# Side-Chain Choice at an Antibody–Cas2 Interface

Target, the CRISPR-associated endoribonuclease Cas2 from a Candidatus Lokiarchaeota archaeon (possibly one domain of it): MNKKGVCVIRFIVIYDIPVEFDPIRKKISDILLSYYLIRLNYSVFFGELTYNKAEEVALKLEKVMKNVPGDVRIIPICKSCHSKVITIKSKFGDGYKVIEDILSM

Starting antibody Fv, heavy chain (HC) then light chain (LC), each numbered sequentially from its first residue: VH: EVQLVESGGGLVQPDGSLRLSCAVSGYSISELGIWNWIRQAPGKGLEWVASVNAGGIEKYNPSVKGRITISRDDSKNTFYLQMNSLRAEDTAVYYCARGSYKGDSLIFDVWGQGTLVTVSS VL: DIQLTQSPSSLSASVGDRVTITCRASQSVSRYPYNLLNWYQQKPGKAPKLLIYAASNLESGVPSRFSGSGSGTDFTLTISSLQPEDFATYYCQQNYNLIKTFGQGTKVEIK

Here is the predicted structure of the unmutated complex.
């Protein structure tokens, strides 16, 4: 929770959309980035939102997904569960560790 | 064409308050984008101050947190910077800017002309 | 905060010179495949103008003599043949996290 008494929830957003719908995938990523979510991989984003803001994101994504094959999942994760995530990284970095640094500012 | 125009700058006494406005034309601030204030002290570099997105989520530079508030009024297509407890180090030209994403990179693609805030010591 | 240190702080050069400006970040600003560092040009009394985004991508309308490279903590802006209109101050800017920071700037002056 932040100091203003508003509950902030950590979310993982995962989408699976065929590559031939690249404009839709870009639109999804632009929406998620504009809500300060950060990309963990090509189709996975992570960040903190209030429930109301997560609902706003869901509504925007529903509109984008109209008549598009695939799905989007917005998955809440608790802080203690998130701290236990095991990351097996390659040479490509540690995107989700970056999110902890951003949020802890 | 998208235009951003700052107003509300001027001379203010230490510990005083000032509200800056950024009027946006040619684009709705309720659309996709991040709305920013960036300042530049005389002869110095650029410093990001605050941002607010279309959903109203606010982010602040830690150096100004607690003294400065960003806000928006969608009906006026305008966003604001409320500055309180002003200090000499807050003397700067204040720019408003639209943030957009190219890939995952946030860029500041449209800027206002800037408004000067002078905090007399 | 991610500190960005530019080198040099100022330089003098002649029209036609090759100019190289570096930006070093206090920690990596790369998340594969993205290098989250931009370059801006600012002339006196004007707002900054974007030149390069995501380390190496040239912004539309920017002359091809400008180029960017780098990853991780070390980034470079290059002007292959300096023109009269390129005398300005150049800033790097990171957007790796939610706190945006700029380098201190590099002033390019006429020799």

Every structure and every binding outcome described here was computed by a model; none was measured.

## HC N53->Y

The first design replaced N53, in CDR-H2, with tyrosine. The predicted effect was negative, and the starting antibody remained the parent. In the parent, the N53 side chain made a hydrogen bond to the backbone of Cas2 S34 and packed against Cas2 Y36. The model could not place the tyrosine variant with confidence, so its new contacts are unknown. Tyrosine is much larger than asparagine, and it may not have fitted where the compact amide had made its hydrogen bond.

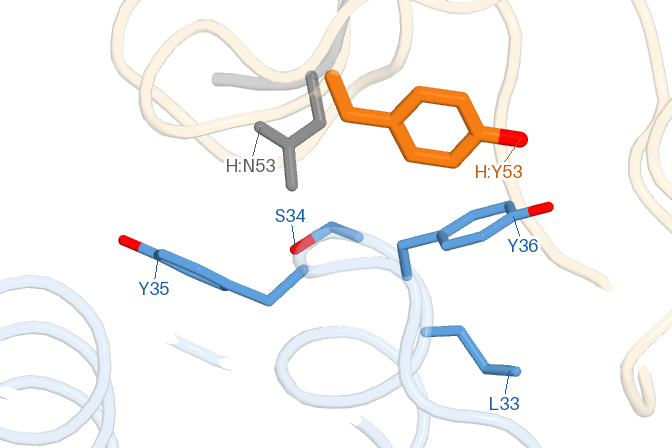
Close-up of HC N53->Y near Cas2 L33, S34, Y35 and Y36, with the old side chain in gray, the new one in orange and the target's residues in blue. The close-ups each come from a single predicted structure, whose polar contacts are dashed; the text counts only contacts that most of the models share.

## HC Y101->E with HC D104->E

Two CDR-H3 residues became glutamate together: Y101 and D104. For this pair the predicted effect was negative, so the parent was kept. Y101 had packed on Cas2 L33 and hydrogen-bonded to that residue's backbone, while D104 had formed a salt bridge with Cas2 R39 and packed on L33 and R39. No reliable placement emerged for the double mutant. D104->E preserves the charge, whereas Y101->E puts a new charge beside a leucine, which is a plausible source of trouble. Even so, the two mutations were not separated.

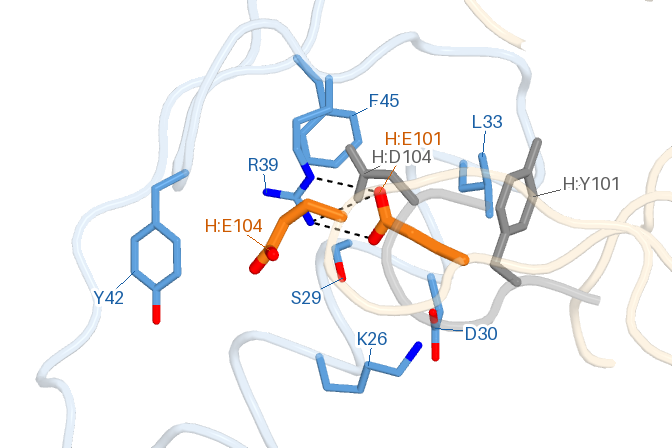
Close-up of HC Y101->E and HC D104->E, with Cas2 K26, S29, D30, L33, R39, Y42 and F45.

## HC N53->E

This design returned to N53 and gave it a glutamate. The predicted effect was strongly negative, and the parent did not change. The side chain at stake was again the one hydrogen-bonded to the backbone of Cas2 S34 and packed on Y36, and again the model offered no trustworthy pose for its replacement. Glutamate is polar, like asparagine, but it carries a negative charge. The likely lesson is that polarity alone does not suffice here, and that a neutral side chain suits the spot better.

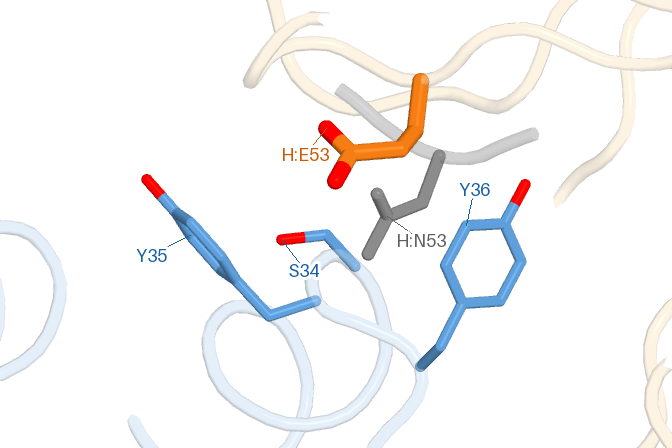
Close-up of HC N53->E, with Cas2 S34, Y35 and Y36.

## HC Y101->F

Here Y101 in CDR-H3 lost only its hydroxyl group, becoming phenylalanine. The predicted effect was positive, and this design became the new parent. The hydrogen bond to the backbone of Cas2 L33 disappeared, but the ring still packed on L33 and now reached S34 as well. Nearby, HC I34 also gained packing on S34. A plausible reading is that a wholly nonpolar ring suits the leucine surface better than one carrying a hydroxyl, even at the cost of a hydrogen bond.

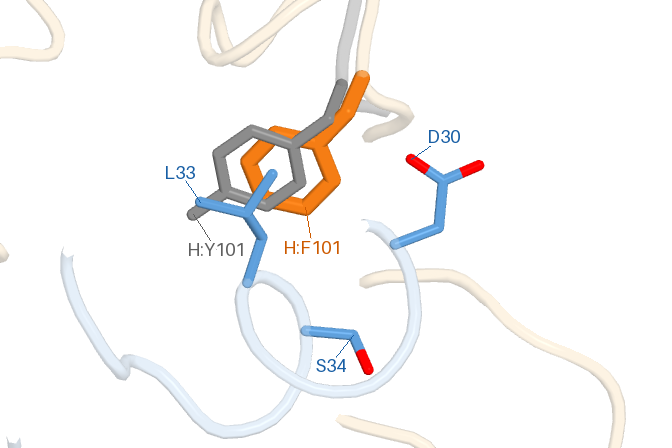
Close-up of HC Y101->F, with Cas2 D30, L33 and S34.

## LC R31->W

On the light chain, R31 in CDR-L1 was changed to tryptophan. The predicted effect was strongly negative, leaving the parent as it was. R31 had packed on Cas2 I38, a strand residue. The tryptophan variant could not be positioned confidently, so nothing can be said about what it touched. Tryptophan offers plenty of nonpolar surface for an isoleucine, but it is bulky and rigid where arginine is long and flexible, and that difference may have mattered.

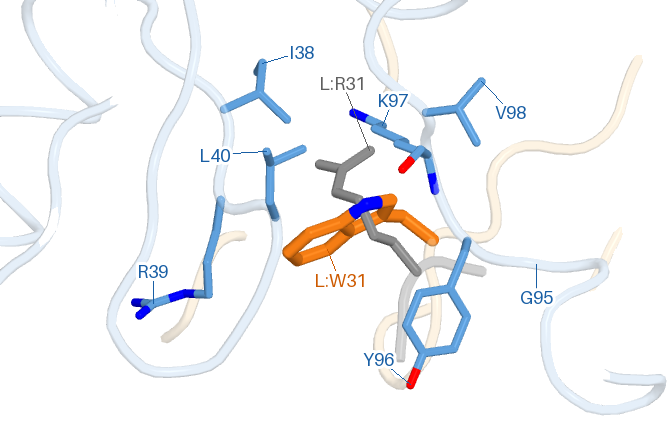
Close-up of LC R31->W, with Cas2 I38, R39, L40, G95, Y96, K97 and V98.

## LC R31->P with LC L98->F

This design paired R31->P in CDR-L1 with L98->F in CDR-L3. Together they gave a strongly negative predicted effect, and the parent stayed in place. R31 had packed on Cas2 I38, and L98 on Cas2 Y36 and M105. Neither replacement had a dependable modelled position. Proline is too short to reach as arginine does, which may have cost the I38 contact, but the larger ring at position 98 could also have contributed. The pair cannot divide the blame.

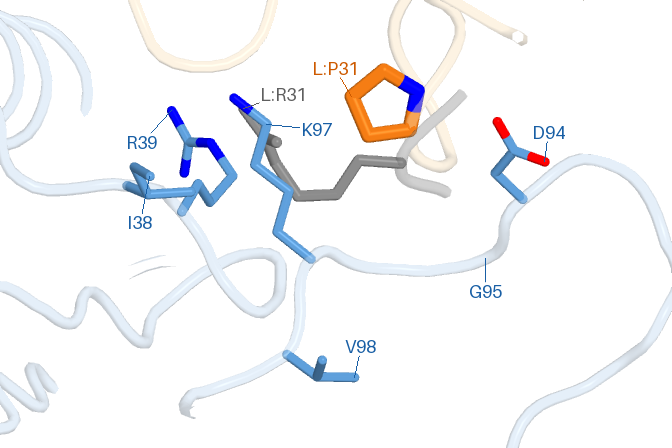
Close-up of LC R31->P, with Cas2 I38, R39, D94, G95, K97 and V98.

## HC N53->V with LC I99->W

N53 in CDR-H2 became valine while I99 in CDR-L3 became tryptophan. The predicted effect was strongly negative; the parent was retained. N53 had supplied the side-chain hydrogen bond to the backbone of Cas2 S34 along with packing on Y36, and I99 had packed on Cas2 M105. The model settled on no clear pose for either new side chain. Valine cannot form a side-chain hydrogen bond, which may explain part of the loss, but the effect of the much larger tryptophan was not isolated.

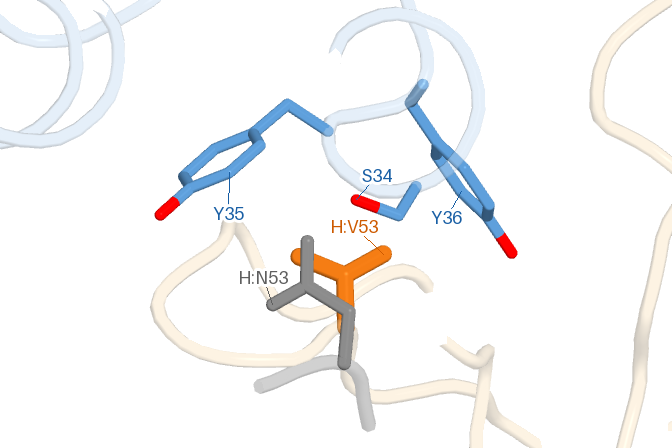
Close-up of HC N53->V, with Cas2 S34, Y35 and Y36.

## LC R31->K

The next design kept the positive charge at R31 but shortened the side chain, using lysine. Its predicted effect was negative, and the parent carried on unchanged. Arginine had packed on Cas2 I38; lysine made only faint contact with it. Since the charge was preserved, charge alone cannot account for arginine's value here. Its larger side chain probably covers the isoleucine better.

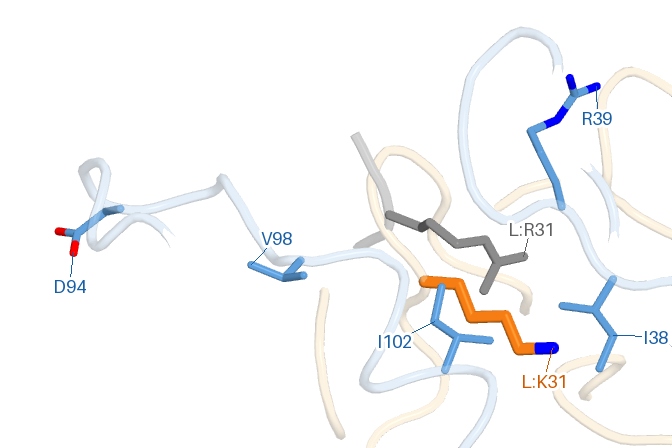
Close-up of LC R31->K, with Cas2 I38, R39, D94, V98 and I102.

## HC G55->V with LC Y96->F

G55 in CDR-H2 was changed to valine, and LC Y96 in CDR-L3 to phenylalanine. The predicted effect was strongly negative, so neither mutation was carried forward. The backbone of G55 had hydrogen-bonded to Cas2 K53, and LC Y96 had packed on Cas2 V98. The model gave no confident placement for either substitute. Adding a side chain at G55 may have crowded the backbone contact, though this design could not show which mutation did the damage.

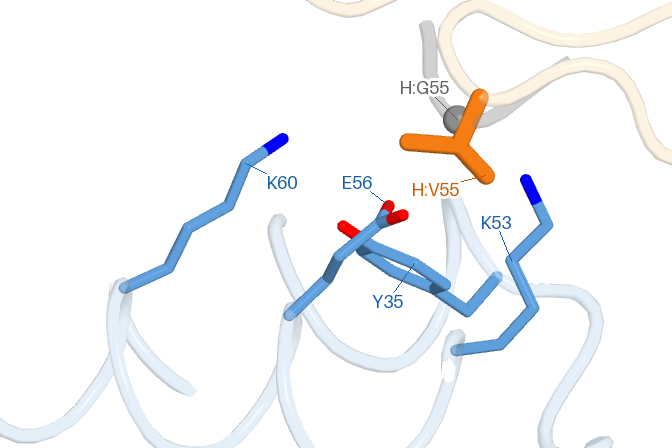
Close-up of HC G55->V, with Cas2 Y35, K53, E56 and K60.

## HC F101->Q

The phenylalanine now at position 101 of CDR-H3 was replaced by glutamine. The predicted effect was strongly negative, and F101 was kept in the parent. F101 had packed on Cas2 L33 and S34; the glutamine could not be placed reliably. Glutamine is polar and has no ring, so it was probably a poor partner for L33.

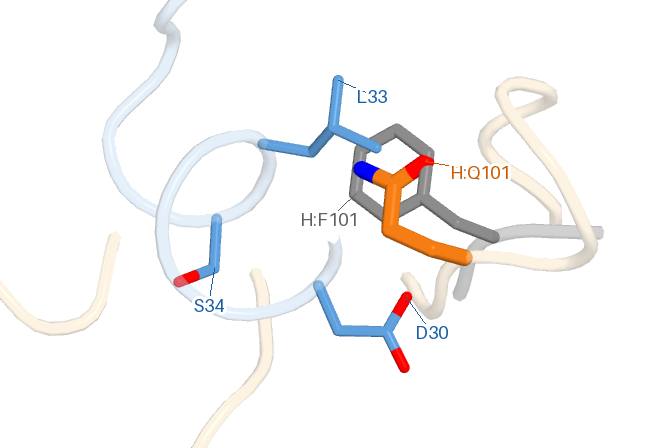
Close-up of HC F101->Q, with Cas2 D30, L33 and S34.

## HC L32->I with HC I34->V

Two conservative mutations in CDR-H1 came together: L32->I and I34->V. The predicted effect was neutral, and the parent was not replaced. I32 packed on Cas2 D30 and I31, just as L32 had. V34 kept only light contact with S34 and Y36, where I34 had packed on both. All four side chains are nonpolar and similar in size, which fits the small overall change.

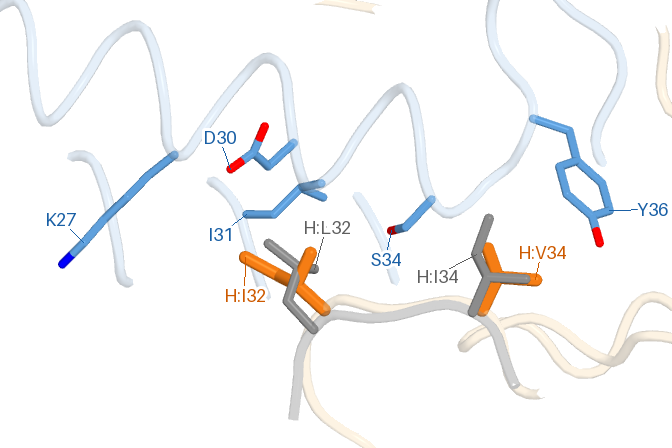
Close-up of HC L32->I and HC I34->V, with Cas2 K27, D30, I31, S34 and Y36.

## HC L32->A

L32 in CDR-H1 was then cut back to alanine. The predicted effect was positive, and the design became the parent. The leucine's packing on Cas2 D30 and I31 vanished, and A32 only grazed S34. Around it, however, the backbones of HC S30 and E31 gained hydrogen bonds to Cas2 K60, and that of G33 gained one to S34. In exchange, S51 lost its hydrogen bond to Y36 and I57 its packing on K53. The smaller side chain may have let the loop settle closer to the target.

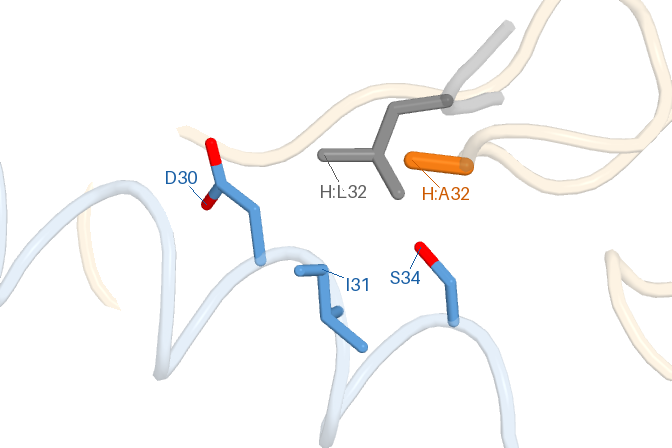
Close-up of HC L32->A, with Cas2 D30, I31 and S34.

## HC I34->V with HC I57->T

This design combined I34->V in CDR-H1 with I57->T in CDR-H2. The predicted effect was positive, and both mutations entered the new parent. I34 had packed on Cas2 S34 and Y36; V34 kept the Y36 contact but lost S34. I57 had packed on Y36, and T57 still did. These contacts do not explain the gain, and the two mutations were not tested apart, so neither can claim it.

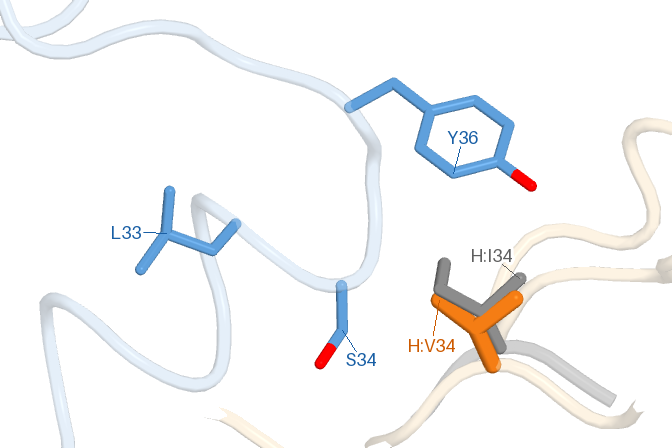
Close-up of HC I34->V, with Cas2 L33, S34 and Y36.

## HC D104->S

D104 in CDR-H3 became serine. The predicted effect was negative, and the parent kept its aspartate. D104 had made a salt bridge with Cas2 R39 and packed on L33 and R39; serine managed only a hydrogen bond to R39. On the light chain, Y32 gave up K91 and F92 for D94, and P33 lost F92. Serine has no charge to pair with the arginine, which is the likeliest reason for the loss.

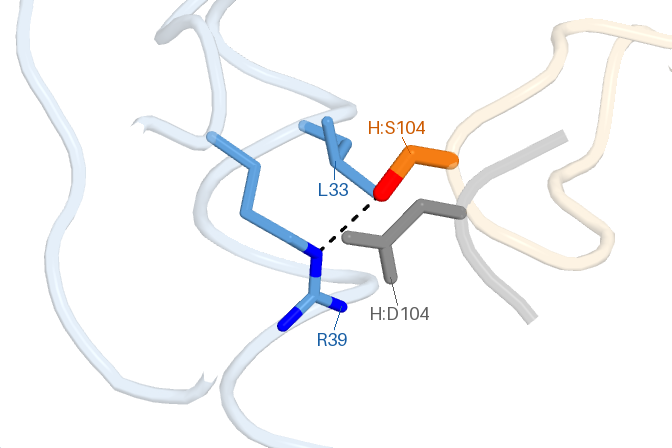
Close-up of HC D104->S, with Cas2 L33 and R39.

## HC G55->K

G55 in CDR-H2 was changed on its own, this time to lysine. The predicted effect was strongly negative, so the parent held. The contact at risk was the hydrogen bond from the G55 backbone to Cas2 K53, and the model found no confident pose for the variant. Lysine is long where glycine has no side chain at all, so crowding is again a reasonable inference.

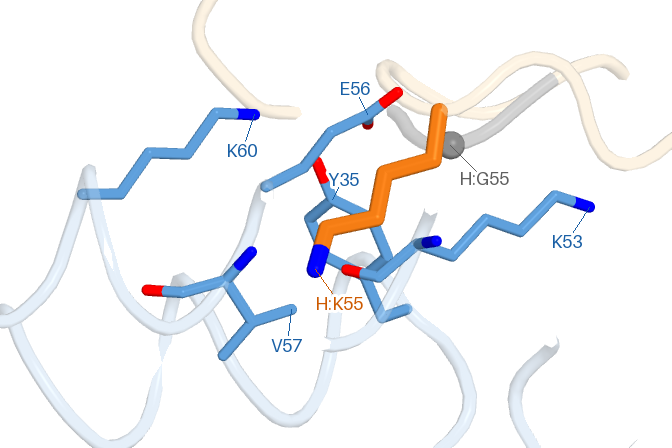
Close-up of HC G55->K, with the variant laid onto the earlier design's pose, beside Cas2 Y35, K53, E56, V57 and K60.

## HC K59->R with LC S30->I

K59 in CDR-H2 became arginine, and LC S30 in CDR-L1 became isoleucine. The predicted effect was negative, and neither was carried forward. R59 packed on Cas2 Y36 as K59 had, and position 30 had no steady target contact before or after. The changes lay elsewhere: LC Y32 moved from Cas2 K91 and F92 to G95 and Y96, LC P33 lost F92, and LC L98 gained M105. The contacts do not reveal which mutation caused this shift.

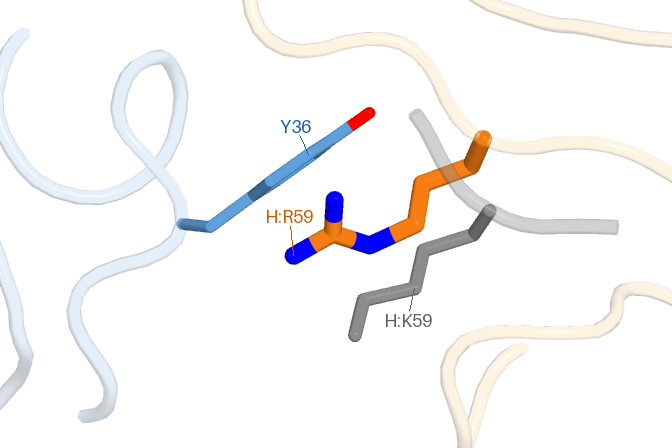
Close-up of HC K59->R, with Cas2 Y36.

## HC G56->W with LC Y32->D

G56 in CDR-H2 became tryptophan, and LC Y32 in CDR-L1 became aspartate. The predicted effect was negative, and the parent stood. G56 had made no steady contact; W56 only brushed Cas2 K53. Y32 had packed on K91 and F92, which D32 scarcely met. A32 gained packing on D30 and I31, and LC N97 on I102, but E31 lost its backbone hydrogen bond to K60, K59 its packing on Y36, and D104 its packing on R39. Aspartate has no ring to set against F92, a likely but unisolated cause.

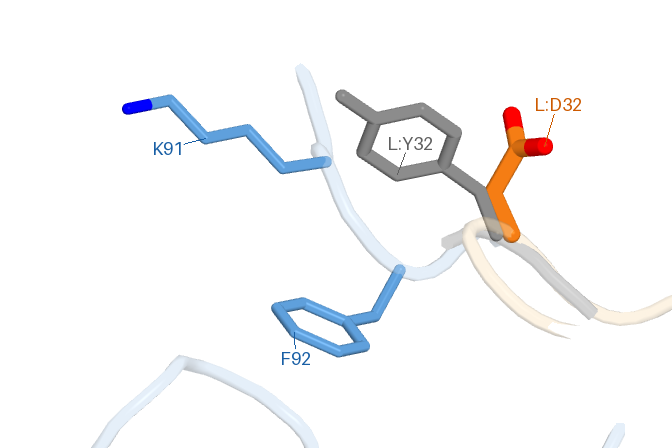
Close-up of LC Y32->D, with Cas2 K91 and F92.

## The best design

The best design overall was the one that introduced HC I34->V and I57->T, on top of Y101->F and L32->A. Relative to the starting antibody, its predicted effect was strongly positive, though the model was only moderately confident in the interface.

Best design, HC then LC: VH: EVQLVESGGGLVQPDGSLRLSCAVSGYSISEAGVWNWIRQAPGKGLEWVASVNAGGTEKYNPSVKGRITISRDDSKNTFYLQMNSLRAEDTAVYYCARGSFKGDSLIFDVWGQGTLVTVSS VL: DIQLTQSPSSLSASVGDRVTITCRASQSVSRYPYNLLNWYQQKPGKAPKLLIYAASNLESGVPSRFSGSGSGTDFTLTISSLQPEDFATYYCQQNYNLIKTFGQGTKVEIK

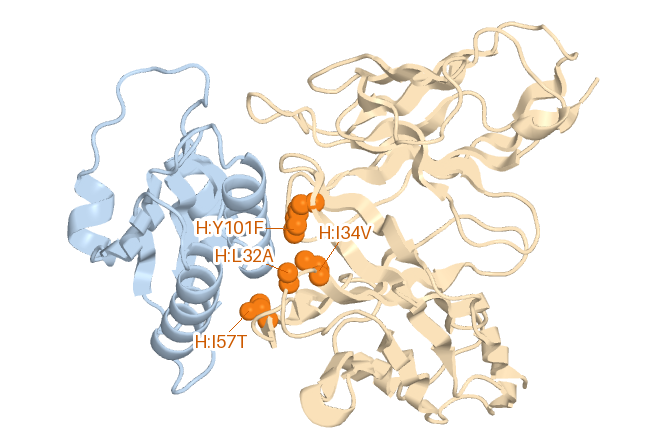
The whole final complex, with Cas2 in pale blue, the antibody in pale orange, and the side chains that differ from the start (HC A32, V34, T57 and F101) as orange spheres.

## What Cas2 favors in a binder

The predictions favor a heavy chain centered on Cas2 L33, S34 and Y36. Position 101 favors a nonpolar aromatic ring against L33: phenylalanine did better than tyrosine, and glutamine did far worse. Position 53 favors asparagine, a compact, neutral side chain that can hydrogen-bond to the S34 backbone; tyrosine and glutamate alone, and valine in a pair, all lost ground. Position 104 favors aspartate, whose charge pairs with R39. Serine was worse, and glutamate was tried only alongside another mutation.

Two places favor very little side chain. G55 is best left as glycine, with its backbone free to meet K53. At position 32, alanine was favored over leucine, alongside new backbone hydrogen bonds to K60 and S34. Valine at 34 and threonine at 57 are favored as a pair, both packing on Y36, with their separate merits unknown.

On the light chain, R31 is favored for covering I38: lysine and tryptophan were both worse alone, and proline was worse in a pair. Y32, L98 and I99 appear best left alone, packing on K91 and F92, on Y36, and on M105 respectively, but their replacements were tested only in pairs. The predictions advise against bulk at G55, charge or lost hydrogen bonding at N53, and polar groups facing L33.